The target, a RelE/ParE family toxin from Bacillota, poses a mixed chemical problem: its helices offer leucine and isoleucine side chains interspersed with charged ones, and the neighbouring strands add more polar groups. An antibody Fv must cover the hydrocarbon without leaving charges buried and unpaired. All structures and binding effects here are computed, so however plausible, they remain unmeasured.

Target sequence: MNYKVVQTETADAQIRKIILYVAENFGREVALEKLEELERNLLDLGKYPQKCVELRYLVLKRQGYKVLVLEKNLVFYKINEEKQEAIIYAVVDHRPDYLNIIRGL

Starting heavy and light chains: VH: EVQLQQSGVELVRAGSSVKMSCKASGYTFTSYEINWVKQRPGQGLEWIGYNDIFNGDTAYNEKFKGKTTLTVDKSSSTAYMQLRSLTSEDSAVYFCARDLGILSARTMEYWGQGTTLTVSS VL: DIQMTQIPSSLSASLGDRVSISCRASQDIDYKLNWYQQKPDGTIKLLIYFFFLLQSGVPSRFSGSGSGTDYSLTISNLEQEDIATYFCQQSSRYTSTFGGGTKLEIK

Backbone model:
């Protein structure tokens, strides 16, 4: 089952900030590697949209949010079954208080 | 490895229609989008539109709405562009191009060789 | 529509020179800018995307910079193979616009 992966404007901006941060602190080559890593993981998410860790916060889980856990990032998404899309709502660093970030969506 | 092979030279009469093809290979066709670009002789590049291969969505540059229809055949991994009501202004090279990836929409990493269209009176 | 103004329209330089090509957007494009090279035989290749990331196989003498509405492509140590026309492009999810192009010649 293949799902089209799409991003919200918020998620696109967060990805750009991550890439710019990596470039500024670790160089252009590392930033390219990071972008390729995100690309691969998002394409894989389109192939396996249900292979993810469900959120422990019940309010977000009941709204249909799913999380893909990467080495240094969390990817919050929803599935649109009608369009066969995986919609990326946020891409954030691992941190203890990501709930406030998601609420701003 | 990724290749976009476009149909050959087209010589057509004004007022008619033409349908040109772009056959993709070397990747999962439905995972990427195909853009189309026009270049008149000695001129710059004009983005025509794109086709989302997976769900069939299209978007067009306003200048080309009504002139152009973008379609796909998933079974043959081929994208098509039809131009209608041809005039001499449509004489150009037309490129198809695949995007770099889902994070880089409209960034055209792979380009076809171009189809040259000549519209005669 | 976002308009892209590219200057200069043509440029003549010597081998080994350093040149810069400017690209201005009619509104803030938040780093969504690409650069393309079209060789004299008509073939087109992506050079730079996300304003500064080099595509695989592109020599490091090419670099991109900018922010907001103003972006530039810099080519250092010009080589004969750099004879081409260069295009900037703004890219968004649903639309795209190219600059008018810069024809580079080596004297």

Numbering runs sequentially along each chain. Antibody residues are labelled heavy or light, and the starting design is the first running best.

## Step 1: heavy 101

Is it worth changing heavy Gly101 to Ser?

Prediction: Probably not; binding is predicted to fall sharply. This CDR-H3 glycine only grazes target Glu39, and with serine no reliable complex emerges. The loop may need glycine's small size or unusual backbone freedom to position the residues that follow.

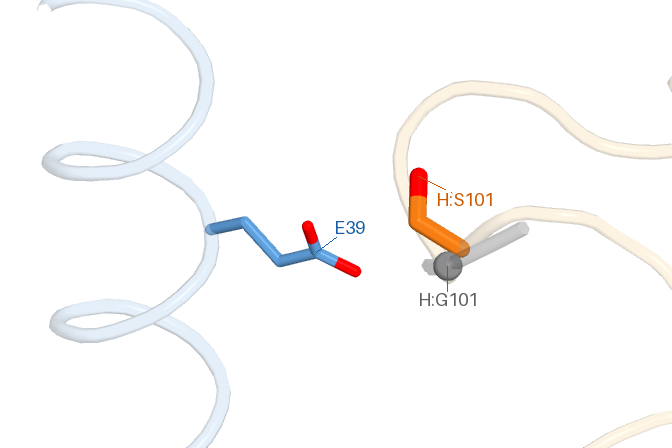
Heavy Gly101 to Ser near target Glu39, with the old side chain gray, the new one orange and target residues blue. The close-ups each come from a single predicted structure, whose polar contacts are dashed; only those that persist from model to model count as bonds in the text.

## Step 2: light 52 and 54

Is light Phe52 to Tyr, together with light Leu54 to Ile, enhancing, neutral or detrimental?

Prediction: Strongly detrimental to modelled affinity. In CDR-L2, Phe52 rests against target Leu20, Ala23 and Arg28, its backbone hydrogen bonding to that arginine, while Leu54 brushes target Arg28 and Leu32. The variant cannot be placed with confidence. Either the added hydroxyl or the shifted branch point could be responsible.

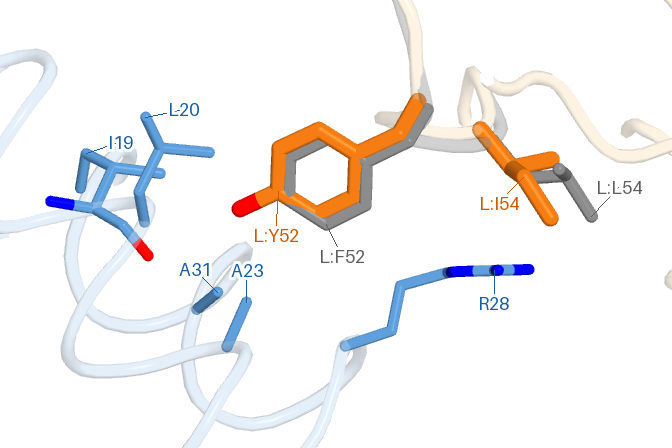
Light Phe52 to Tyr and Leu54 to Ile, overlaid on the earlier pose beside target Leu20, Ala23 and Arg28.

## Step 3: light 51

With light Phe51 changed to Trp, how would the binder fare against the running best?

Prediction: Likely far worse. The CDR-L2 phenyl ring lies against target Leu20, whereas the tryptophan variant has no dependable pose. The larger indole may crowd its neighbours.

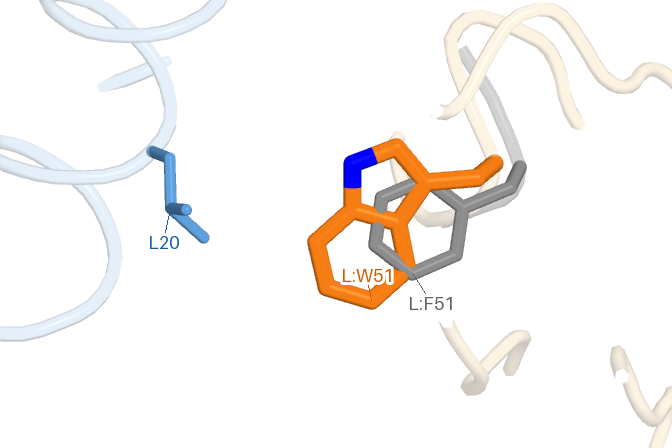
Light Phe51 to Trp beside target Leu20.

## Step 4: heavy 102

Is the effect of heavy Ile102 to Gln positive, negative or null?

Prediction: Negative, with a large expected loss. This CDR-H3 isoleucine nestles among target Val5, Glu39, Leu42 and Leu43, with a backbone hydrogen bond to Glu39. Glutamine leaves the binding mode uncertain, plausibly because its amide gives up water for mostly nonpolar surroundings.

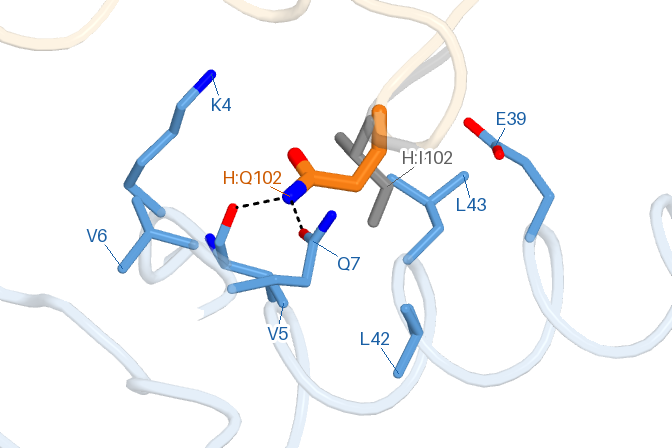
Heavy Ile102 to Gln among target Val5, Glu39, Leu42 and Leu43.

## Step 5: light 31

Is light Tyr31 to Met worth synthesizing for tighter binding?

Prediction: No, it is expected to bind worse. The CDR-L1 tyrosine leans on target Leu20, and methionine yields no trustworthy arrangement. A flexible chain may cover that leucine less well than a rigid ring.

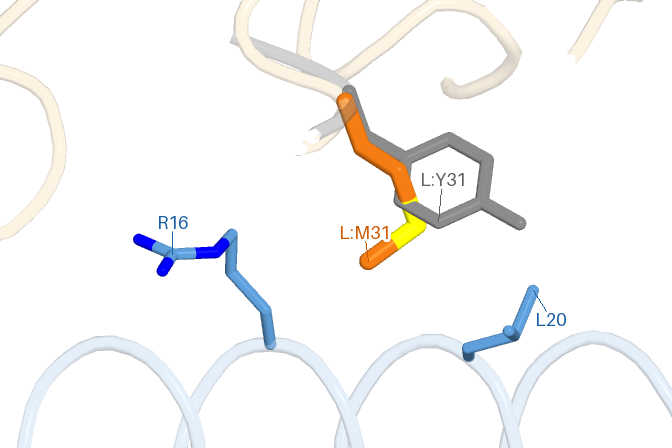
Light Tyr31 to Met near target Arg16 and Leu20.

## Step 6: heavy 103 and light 51

Could you say whether heavy Leu103 to Lys, with light Phe51 to Trp, is favourable?

Prediction: No, the pair is predicted to be very unfavourable. Leu103 in CDR-H3 contacts target Gln7, Ile15, Leu35, Leu38, Glu39 and Leu42, and Phe51 meets target Leu20. The variant's placement is unresolved. Burying lysine should be costly, but the tryptophan alone already causes a large predicted loss, so lysine's share is unknown.

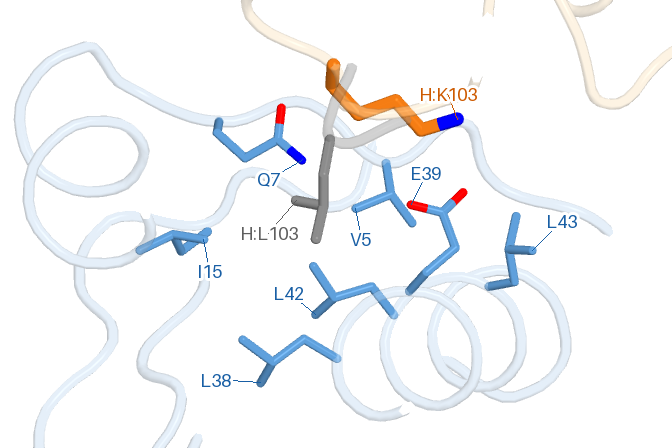
Heavy Leu103 to Lys, overlaid on the earlier pose among target Ile15, Leu38, Glu39 and Leu42.

## Step 7: heavy 54 and light 55

Is it worth combining heavy Phe54 to His with light Gln55 to Ala?

Prediction: Probably, yes; a gain in binding is predicted. In CDR-H2, phenylalanine lies along target Asn2, Tyr3 and Lys4. Histidine keeps Lys4, reaches target Gln84 and hydrogen bonds to the backbone of target Lys83 and Gln84, which a phenyl ring cannot do. Light 55 makes no lasting contact in either form. Elsewhere, light Leu53 meets target Leu32 and light Arg93 hydrogen bonds to the target Gln7 backbone. Histidine offers the more visible explanation, but neither replacement is tested alone. Both enter the running best.

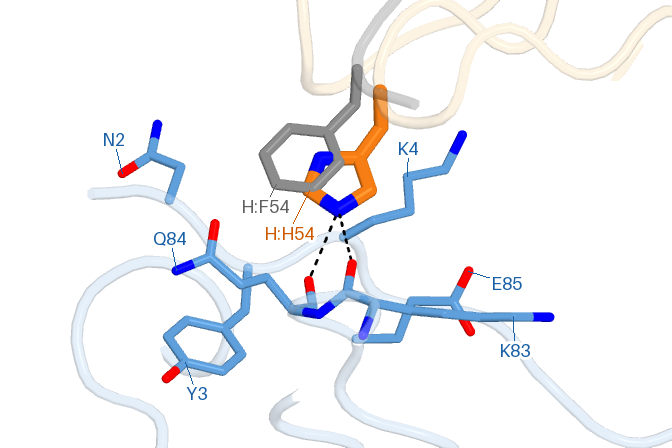
Heavy Phe54 to His near target Asn2, Lys4, Lys83 and Gln84.

## Step 8: light 32

How would you classify light Lys32 to Gln: enhancing, neutral or detrimental?

Prediction: Enhancing, as modelled. The CDR-L1 lysine presses against target Arg16, bringing two positive charges together. Glutamine keeps the contact and adds a hydrogen bond, apparently trading repulsion for attraction. It is carried forward.

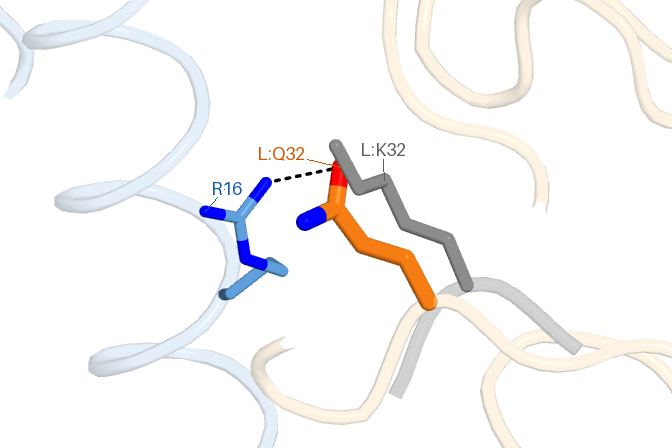
Light Lys32 to Gln beside target Arg16.

## Step 9: heavy 31

Were the binder to carry heavy Ser31 to Thr, how would it compare with the running best?

Prediction: Likely better. The CDR-H1 serine has no persistent contact, while threonine lightly touches target Lys4 and Leu43. The backbone hydrogen bond from heavy Leu103 to target Glu39, present at the start, also returns. The extra methyl may improve the fit, though such faint contacts explain little. Threonine is kept.

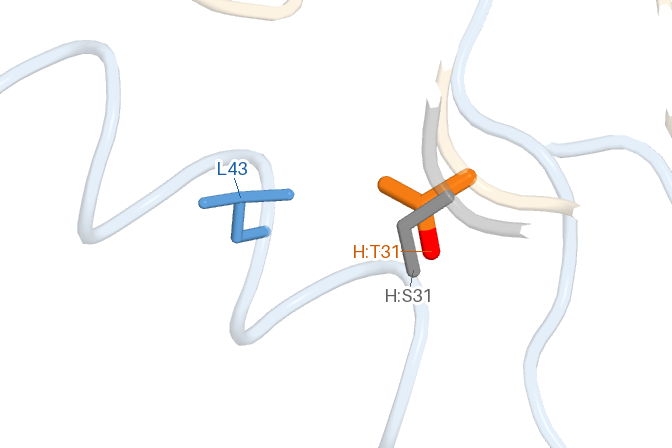
Heavy Ser31 to Thr near target Leu43.

## Step 10: heavy 105

Is the effect of heavy Ala105 to Pro positive, negative or null?

Prediction: Null; computed binding is about the same. Neither residue engages the target steadily, and CDR-H3 seems to tolerate proline's constraint here. Alanine stays.

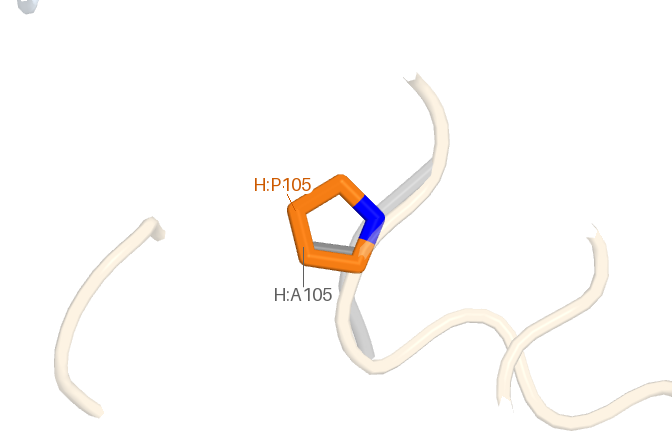
Heavy Ala105 to Pro, with no target residue close enough to draw.

## Step 11: heavy 103 and light 30

For tighter binding, should one make heavy Leu103 to Ala with light Asp30 to Met?

Prediction: No, binding is expected to be much weaker. Leu103 sits against target Leu35, Leu38 and Leu42, among others, and Asp30 in CDR-L1 forms a salt bridge with target Arg16. No convincing complex is found for the variant. Lost hydrophobic bulk, lost charge or both could account for it.

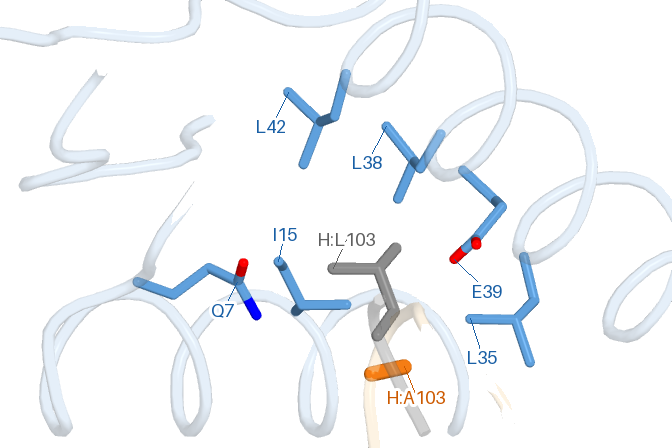
Heavy Leu103 to Ala, overlaid on the earlier pose near target Leu35, Leu38 and Leu42.

## Step 12: heavy 28

Would heavy Thr28 to Val be a favourable change?

Prediction: Neutral, with little change expected. The CDR-H1 threonine just skims target Asn2, and the similarly shaped valine makes no regular contact. That touch appears dispensable, and the running best stands.

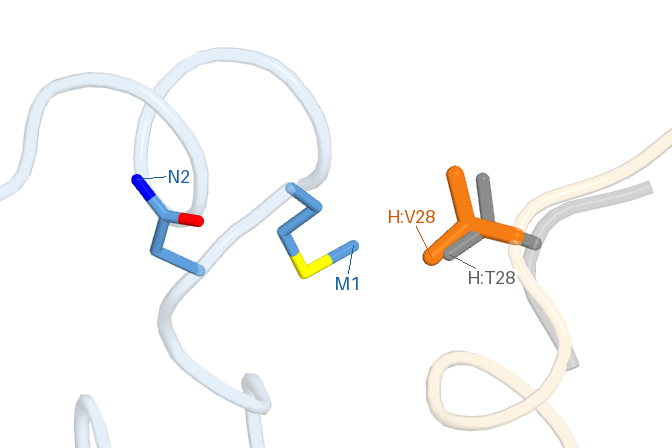
Heavy Thr28 to Val near target Met1 and Asn2.

## Step 13: light 51 and 93

Is light Phe51 to Trp, paired with light Arg93 to Lys, worth it?

Prediction: Probably not; a steep fall in binding is predicted. Tryptophan still contacts target Leu20, but neighbouring light Phe50 loses its hold on that leucine, consistent with crowding. In CDR-L3, arginine rests on target Glu9, which lysine scarcely reaches. Step 3 makes tryptophan the likelier cause.

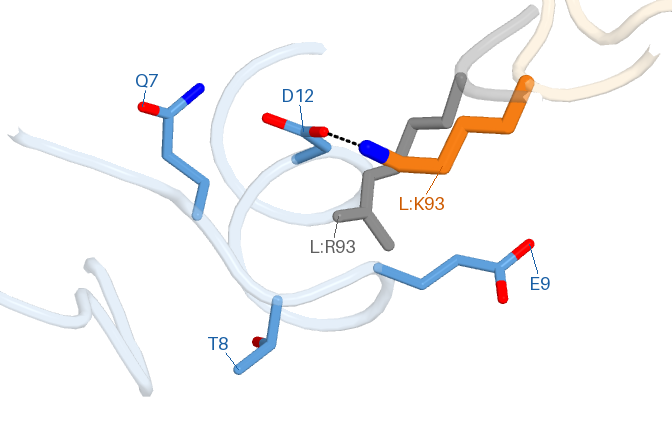
Light Arg93 to Lys near target Gln7, Glu9 and Asp12.

## Step 14: heavy 31 and light 30

Is heavy Thr31 to Tyr, with light Asp30 to Thr, enhancing, neutral or detrimental?

Prediction: Markedly detrimental to predicted affinity. Tyrosine exchanges light touches on target Lys4 and Leu43 for firmer contact with target Asn2 and Lys4. Light Thr30 only grazes target Arg16, and the salt bridge disappears. That loss is a plausible cause and fits step 11, although the tyrosine may contribute.

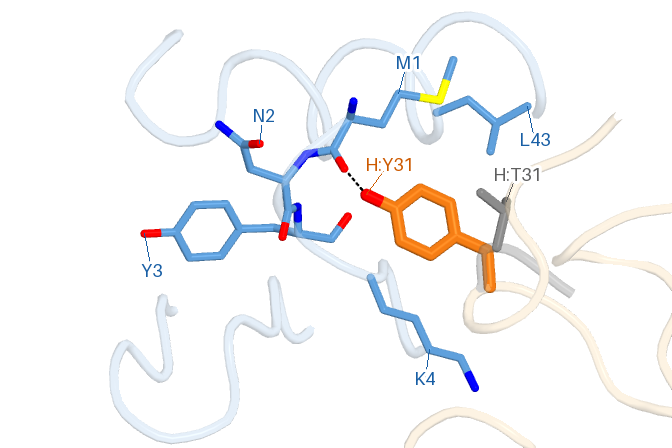
Heavy Thr31 to Tyr near target Asn2, Lys4 and Leu43.

## Step 15: light 93

How would a binder with light Arg93 to Asn fare against the running best?

Prediction: Likely on par. Asparagine gives up arginine's contact with target Glu9 and finds no stable substitute, suggesting that this contact adds little. The replacement is not adopted.

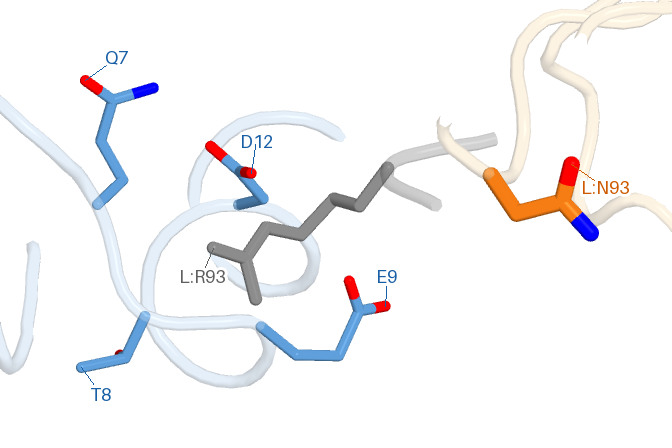
Light Arg93 to Asn near target Gln7, Glu9 and Asp12.

## What this target wants

The overall best is the design from step 9, carrying heavy Ser31 to Thr, heavy Phe54 to His, light Lys32 to Gln and light Gln55 to Ala. It is predicted to bind far better than the start, with moderate confidence in its modelled interface.

Final heavy and light chains: VH: EVQLQQSGVELVRAGSSVKMSCKASGYTFTTYEINWVKQRPGQGLEWIGYNDIHNGDTAYNEKFKGKTTLTVDKSSSTAYMQLRSLTSEDSAVYFCARDLGILSARTMEYWGQGTTLTVSS VL: DIQMTQIPSSLSASLGDRVSISCRASQDIDYQLNWYQQKPDGTIKLLIYFFFLLASGVPSRFSGSGSGTDYSLTISNLEQEDIATYFCQQSSRYTSTFGGGTKLEIK

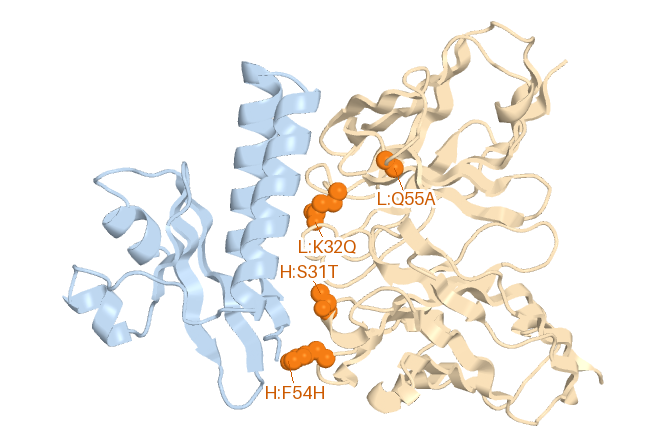
The final complex, with the target pale blue, the binder pale orange and side chains that differ from the start as orange spheres.

The predictions favour a hydrophobic centre: heavy Ile102 and Leu103 against the target's Val5, Leu35, Leu38, Leu42 and Leu43, with backbone bonds to target Glu39 and glycine retained at heavy 101. They also favour rings at light 31, 50 and 51 around target Leu20, and light Phe52 over target Ala23 and Arg28.

Around these patches, the models prefer complementary polar groups. Target Arg16 takes an acid at light 30 and a neutral amide at light 32, target Lys4 pairs with heavy Asp52, and the target backbone at Lys83 and Gln84 bonds to heavy His54. Small threonine suits heavy 31, while heavy 28, heavy 105 and light 93 tolerate the replacements tried.

The predictions argue against a polar side chain at heavy 102, tryptophan at light 51, methionine at light 31 and a positive charge beside target Arg16. Replacing heavy Leu103, light Asp30, light Phe52 or light Leu54 also looks risky, though that evidence comes only from paired replacements.